# Changing a minibinder against a Rhizobium C39 peptidase domain protein

The target is a cysteine peptidase family C39 domain-containing protein from Rhizobium: MRFTHIAQSSPTGCGAACLAMIASRTLDEAASALFGGAKPQDQRTQWSHMRRGLEKLGIECRGRPKRVSSWDSIEGVALVAVSRVGENWHWVLFDAFDGLIYDPMKRSPTLQKRSRRKLVSFLSLRIAR

The starting binder has 91 residues: SEEEKSLTPVEREDNRREVRDYRAFFQDLLRKSEEAGLPEEYIALIRQGLELMEDDDNYFAVEDFLEENFDELQEAIDLARERLERRRRAQ

The predicted pose of the binder on its target:
Amino acid sequence: MRFTHIAQSSPTGCGAACLAMIASRTLDEAASALFGGAKPQDQRTQWSHMRRGLEKLGIECRGRPKRVSSWDSIEGVALVAVSRVGENWHWVLFDAFDGLIYDPMKRSPTLQKRSRRKLVSFLSLRIAR
Amino acid sequence: SEEEKSLTPVEREDNRREVRDYRAFFQDLLRKSEEAGLPEEYIALIRQGLELMEDDDNYFAVEDFLEENFDELQEAIDLARERLERRRRAQ
């Protein structure tokens, strides 16, 4: 597996968990990259926070976030926003090479073909096979 | 189902936890929606979700329900919040 799974430590911590998995960092380091050293209780994020955090952690992206409706149109490794009732959206890390979703709400990665989630948008990452 | 048969023990327990979390969320949502006086169609939809969530092993059916009814459920959440907040301000 390309990544070590990291579950979110709070209901709003999916963004930090995704960055921690992508960059092989702790949740605290990822949260620091997102929030400039502050440790807010509410860690909900938008694309602007995530892109800034990725840049601070040295992760190269492919272009800008794009809307998406199918997992099949995503190649390589991507940060993906999916639907979640009660939230605007939820962050997951997707590895199209292995067909695995690293969802911070879960303890381990899951097969993409089992996912029922509605996709919102994605950002491809420059991470090799 | 074939999908359920291929789950690891960890995946199965994570799925069961998600169902329990959604059930708790929907129980609270039902209470608030009834207090807020939401239209019957929202109340019925929330109760439909709770029925599916009675079985912790119903993960895929629960996920299908949530995705199929996402917009209507978000409307119910927003409307209940707005009406209850408006009542508190009027007091």
């Amino acid at each position: 597996m390309r990544f070590t799974h990291i579950a979110q430590s709070s209901p709003t911590g999916c963004g930090a968990a995704c960055l921690a998995m992508i960059a092989s960092r702790t949740l605290d380091e990822a949260a620091s990259a997102l929030f400039g050293g502050a440790k807010p209780q509410d860690q909900r994020t938008q694309w602007s926070h995530m892109r800034r955090g990725l840049e601070k952690l040295g992760i190269e992206c492919r272009g800008r976030p794009k809307r998406v409706s199918s997992w099949d149109s995503i190649e390589g490794v991507a940060l993906v926003a999916v639907s979640r009732v009660g939230e605007n959206w939820h962050w997951v890390l997707f590895d199209a090479f292995d067909g695995l979703i690293y969802d911070p709400m879960k303890r381990s990665p899951t097969l993409q073909k089992r996912s029922r989630r509605k996709l919102v948008s994605f950002l491809s990452l420059r991470i090799a096979r | 189902s074939e999908e359920e048969k291929s789950l690891t023990p960890v995946e199965r327990e994570d799925n069961r936890r998600e169902v329990r979390d959604y059930r708790a969320f929907f129980q609270d949502l039902l209470r608030k929606s009834e207090e807020a006086g939401l239209p019957e169609e929202y109340i019925a939809l929330i109760r439909q979700g709770l029925e599916l969530m009675e079985d912790d092993d119903n993960y895929f059916a629960v996920e299908d329900f949530l995705e199929e009814n996402f917009d209507e459920l978000q409307e119910a959440i927003d409307l209940a919040r707005e009406r209850l907040e408006r009542r508190r301000r009027a007091q």

All structures and effects here are predictions, and none comes from measurement.

The site is mostly loops and is rich in positive charge. Binder helix 1 and the loop before it face target Lys106, Arg107 and Arg114. Binder helix 3 runs past target Arg116, Arg117 and Lys118 to the loop around Val85. Throughout, residues numbered 83 or higher are the target's, and the others named are the binder's.

1. After Q74R, the binder is predicted to lose affinity relative to the starting design. Gln74, on helix 3, hydrogen-bonds to the backbone of target Gly86. Arginine yields no reliable pose and may be too long for that bond. The starting design remains the current lead.

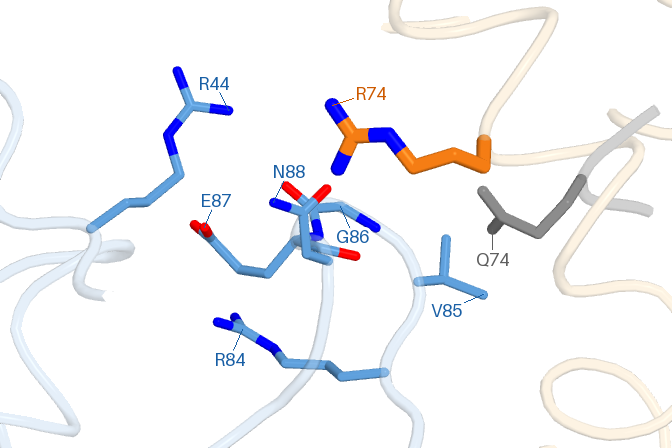
Q74R near target Val85, Gly86 and Glu87, with the old side chain gray, the new one orange and target residues blue. The close-ups each come from a single predicted structure, whose polar contacts are dashed; the text follows the consensus of the predictions, so the two can differ.

2. Compared with the current lead, the binder carrying E11K shows a loss of predicted affinity. Glu11, on helix 1, forms a salt bridge with target Arg114. The new pose is uncertain, but lysine plausibly turns attraction into repulsion. Glu11 stays.

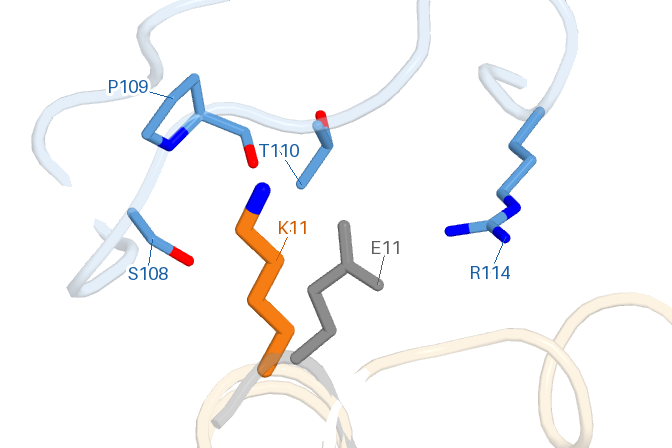
E11K near target Thr110 and Arg114.

3. S6G is worth a look, because it improves predicted binding. Ser6, in the opening loop, hydrogen-bonds to target Arg114 through both backbone and side chain, and glycine keeps only the backbone bond. Binder Val10 now rests against Arg107, while Glu11 loses its salt bridge. Glycine's flexibility may let the loop settle more comfortably. This design becomes the current lead.

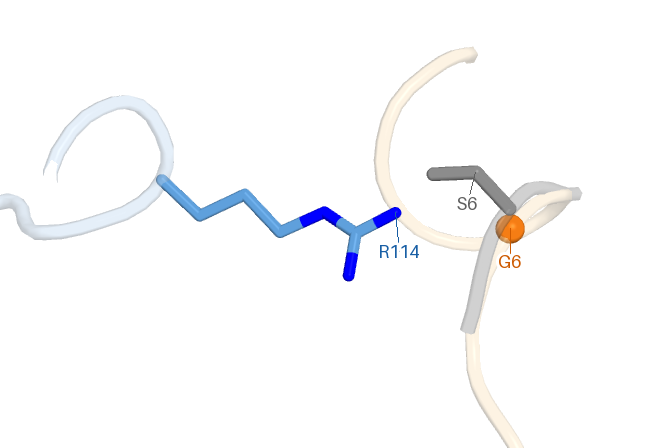
S6G beside target Arg114.

4. After E63D and F70K, both on helix 3, the binder is expected to lose affinity. The shorter Asp63 moves its salt bridge from target Arg117 to Arg116. Phe70 lies across Ser83, Arg84 and Val85, whereas lysine hydrogen-bonds to Ser83 and packs only against Val85. Binder Glu11 regains its bridge, but Leu7, Val10 and Tyr59 lose contacts and Arg17 nears the like-charged Arg107. Either change could be responsible, and neither is kept.

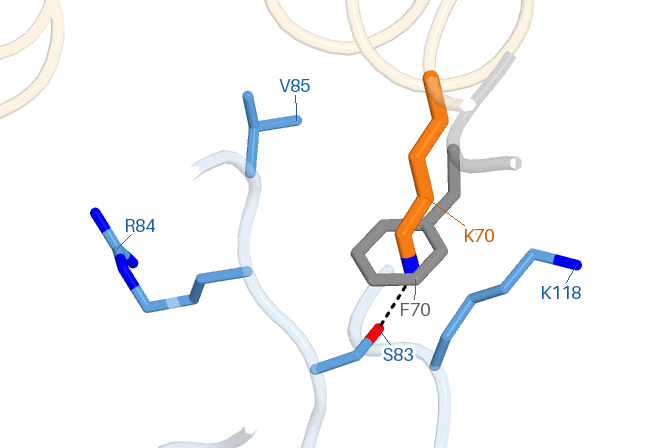
F70K near target Ser83, Arg84 and Val85.

5. Against the current lead, the binder carrying L7W shows a large loss of computed affinity. Leu7, in the opening loop, leans on target Arg114. Tryptophan gives no dependable pose, perhaps because its rings are too bulky here. Leucine stays.

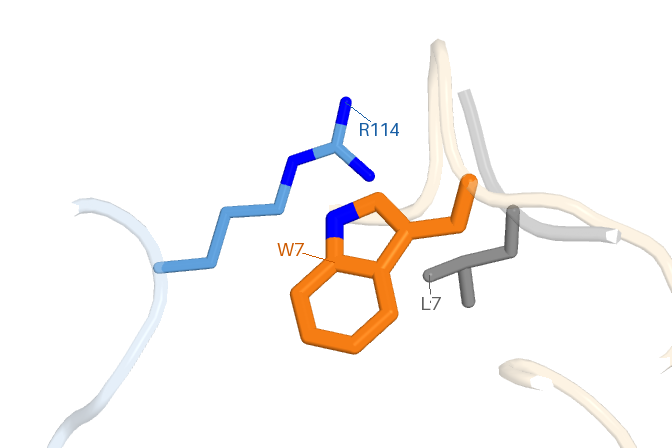
L7W beside target Arg114.

6. D14R with L66R deserves a look, because the pair sharply impairs predicted binding. Asp14, on helix 1, sits against target Lys106 and holds Arg107 by a salt bridge and a hydrogen bond to its backbone. Leu66, on helix 3, touches Val85. The variant cannot be placed reliably, possibly because this basic surface repels the added arginines, and it is dropped.

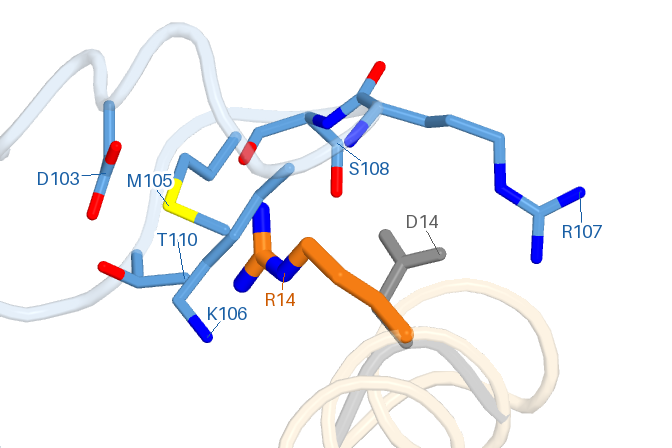
D14R near target Lys106 and Arg107.

7. After E11I, predicted affinity falls far below that of the current lead, with no clear pose. Glu11 now only grazes target Ser108 to Thr110 and Arg114, so direct contacts do not explain the loss. Since lysine also fares poorly, negative charge near this patch may be what matters. Glu11 is retained.

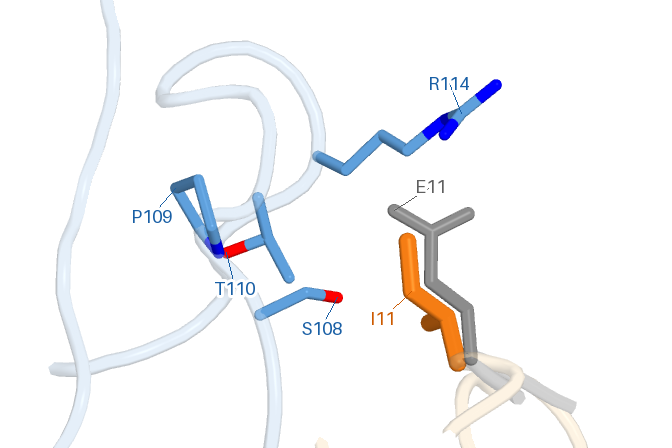
E11I near target Ser108, Pro109, Thr110 and Arg114.

8. Compared with the current lead, the binder carrying E11R, D14N and R17K shows a large predicted loss of affinity. These helix 1 changes replace the acid near target Arg114, the acid paired with Arg107, and an arginine that hydrogen-bonds to the Met105 backbone. The new contacts are unresolved, though lost negative charge is a likely cause. None is kept.

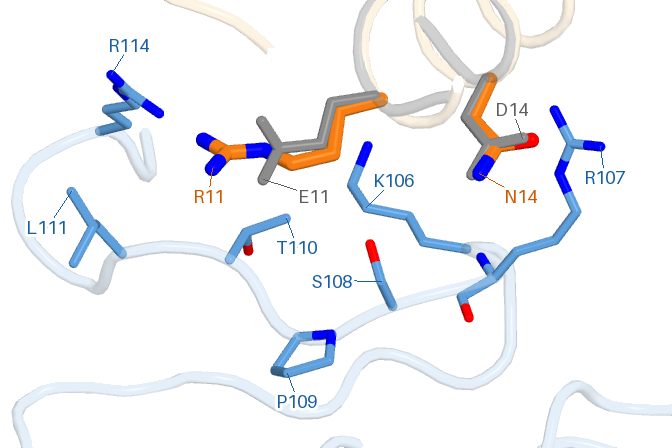
D14N and E11R near target Lys106, Arg107 and Arg114.

9. The combination of E13D, E63D and Q74H is worth examining, because it greatly weakens modelled binding. In the current lead, Glu13 brushes target Arg107, Glu63 pairs with Arg117, and Gln74 bonds to Gly86. Charge is largely preserved, yet no trustworthy pose emerges, which suggests that reach and shape also count. The design is set aside.

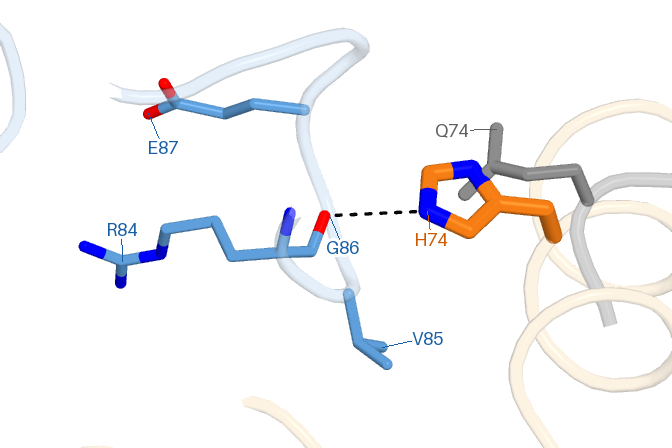
Q74H near target Gly86 and Glu87.

10. After E3M and F60L, the binder is predicted to suffer a large loss of affinity. Glu3, in the opening loop, forms a salt bridge with target Arg116, and Phe60, on helix 3, lies against Arg114 and Arg116. The new placement is uncertain, and losing either the charge or the ring could explain the result. Both changes are discarded.

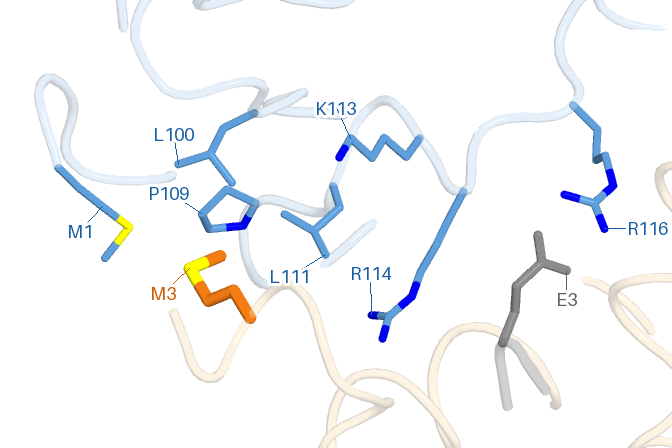
E3M near target Arg114 and Arg116.

11. Relative to the current lead, the binder carrying F60Y shows a gain in predicted affinity. Tyrosine lies against target Arg114 and Arg116 just as phenylalanine does, so the contacts leave the gain unexplained. A more polar ring may suit these charged neighbors. Tyr60 joins Gly6 in the current lead.

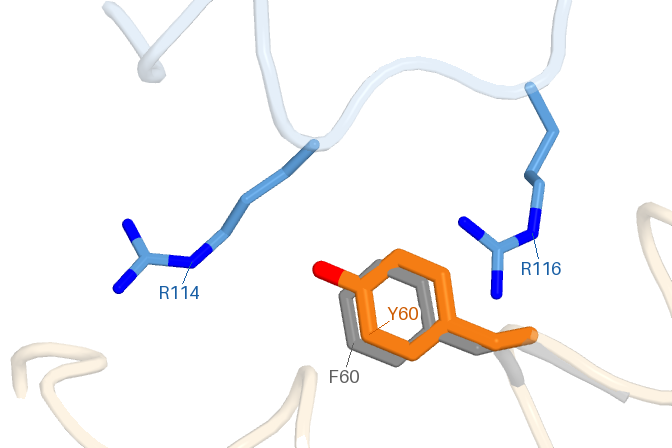
F60Y beside target Arg114 and Arg116.

12. The set R17F, L73I and Q74N merits a look, because it severely impairs computed binding. Arg17 has no lasting target contact at this stage, while on helix 3 Leu73 touches Val85 and Gln74 bonds to Gly86. The shorter asparagine may fail to reach, but the pose is unclear and the changes cannot be separated. The current lead stands.

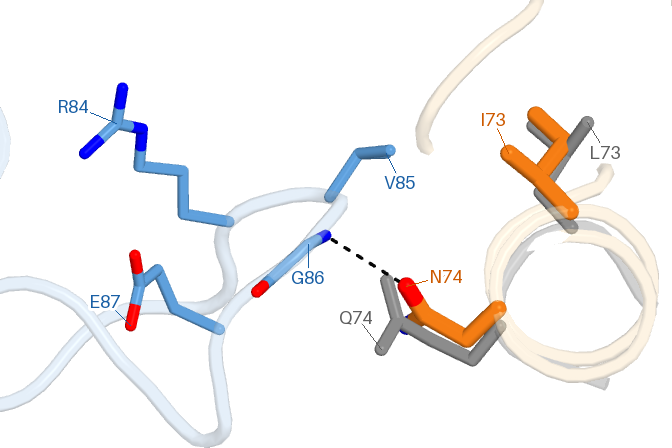
Q74N and L73I near target Val85 and Gly86.

13. After G6W and F70S, expected affinity drops steeply, leaving no convincing pose. Gly6 now only skims target Arg114, while Phe70 covers Ser83 to Val85. Tryptophan may restrict the opening loop, and serine is probably too small to replace the ring. Neither is carried forward.

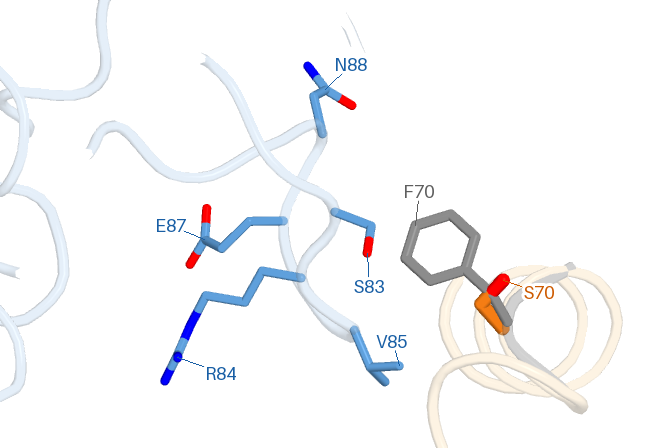
F70S near target Ser83, Arg84 and Val85.

14. Compared with the current lead, the binder carrying E13K shows a large loss of modelled affinity. Glu13, on helix 1, makes only glancing contact with target Arg107, and the variant has no settled pose. Charges act at a distance, so even a peripheral lysine may be repelled. Glu13 stays.

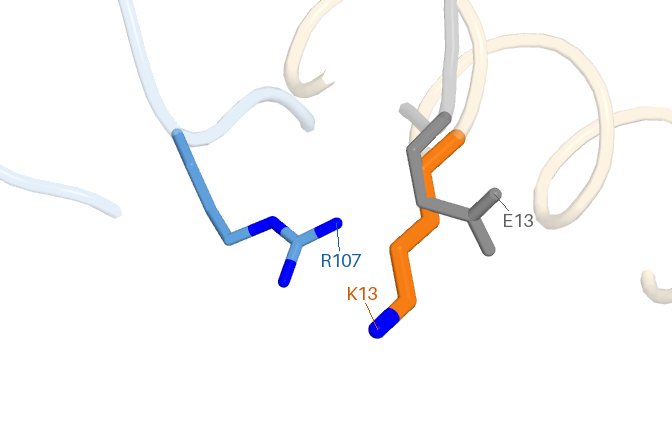
E13K beside target Arg107.

15. D21E with E54R is worth a look, because the pair improves predicted binding. Asp21, on helix 1, has no stable target contact, and the longer glutamate just reaches Met105. Position 54, on helix 2, has no steady partner on the target before or after. These contacts do little to explain the gain. Both changes enter the current lead.

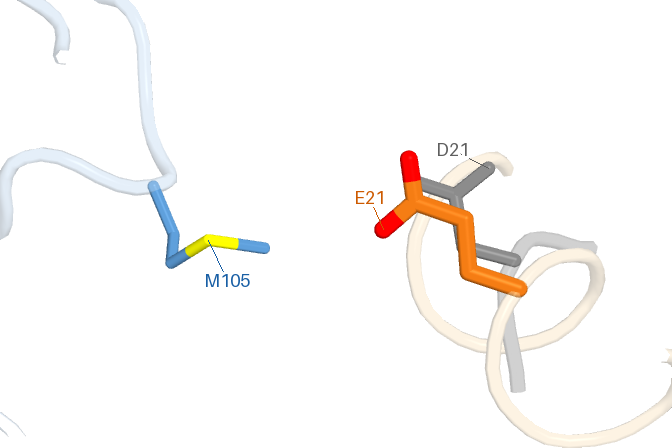
D21E beside target Met105.

16. After A36V, E63M and L66T, the binder is predicted to gain affinity. Met63 gives up the salt bridge to target Arg117 and lies along both Arg116 and Arg117, whose hydrocarbon stems may suit a flexible, nonpolar partner. Thr66 meets Val85 more lightly than leucine does, and position 36, on helix 1, stays out of the interface. Binder Glu18 gains a salt bridge with Arg84 and contact with Met105, although Arg17 nears Arg107. No single change can be credited, and all three are kept.

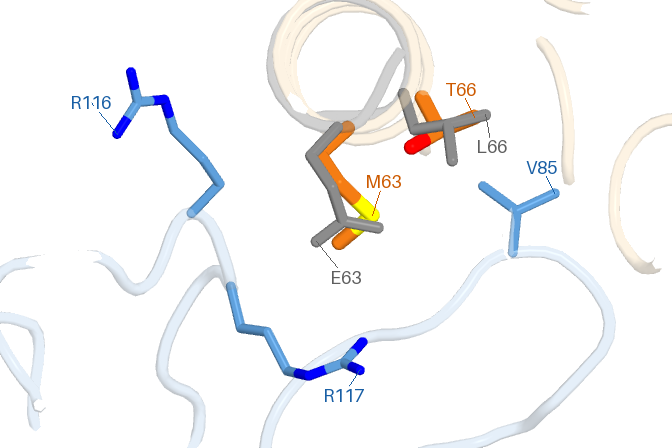
E63M and L66T near target Val85, Arg116 and Arg117.

17. Against the current lead, the binder carrying L73F shows a gain in computed affinity. Like leucine, Phe73 rests on target Val85. Binder Phe26 now joins it there and Gln74 adds a hydrogen bond to the Glu87 backbone, while Tyr22 stops packing against Arg84. The larger ring may help enclose the valine in a hydrophobic pocket. The change is kept.

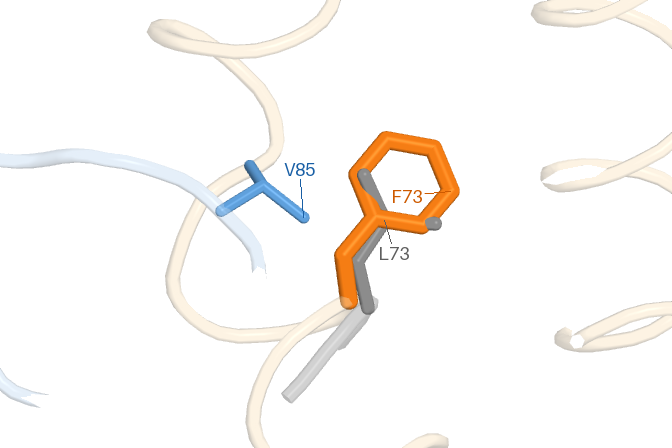
L73F beside target Val85.

The best design carries S6G, D21E, A36V, E54R, F60Y, E63M, L66T and L73F, and is predicted to bind far better than the start, with a confidently modelled interface: SEEEKGLTPVEREDNRREVREYRAFFQDLLRKSEEVGLPEEYIALIRQGLELMRDDDNYYAVMDFTEENFDEFQEAIDLARERLERRRRAQ

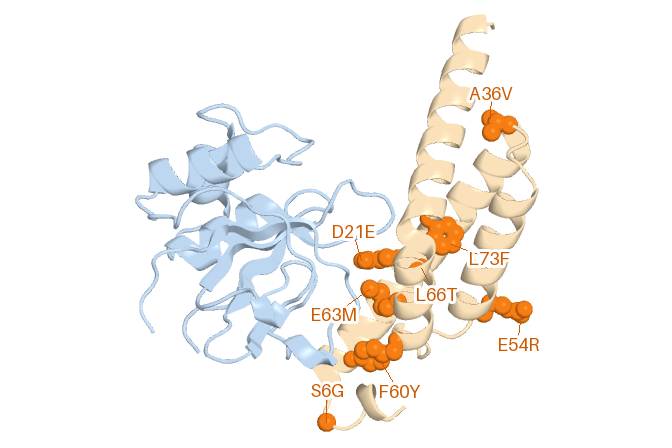
The final complex, with the target pale blue, the binder pale orange and the changed side chains as orange spheres.

The predictions favor an acidic face on helix 1. Binder Asp14 pairs with target Arg107, Glu18 with Arg84, Lys106 and Arg117, and Glu21 with Arg84, while Glu11 and Glu13 are best left acidic. Elsewhere, binder Glu3 and Asp64 pair with Arg116. Hydrogen bonds run from Asn15 and Tyr59 to Lys106, from Glu67 to Ser83 and Lys118, and from Gln74 to the backbone of Gly86 and Glu87.

They also favor close packing, with binder Leu7, Tyr60 and Met63 along the target's arginines, and the rings of Tyr22, Phe26, Phe70 and Phe73 around Val85. Glycine suits position 6. They argue against added positive charge at the interface, a bulky ring at position 7 and replacing Gln74. Giving up the rings at 60 or 70 also looks unfavorable, though that evidence comes only from combined changes.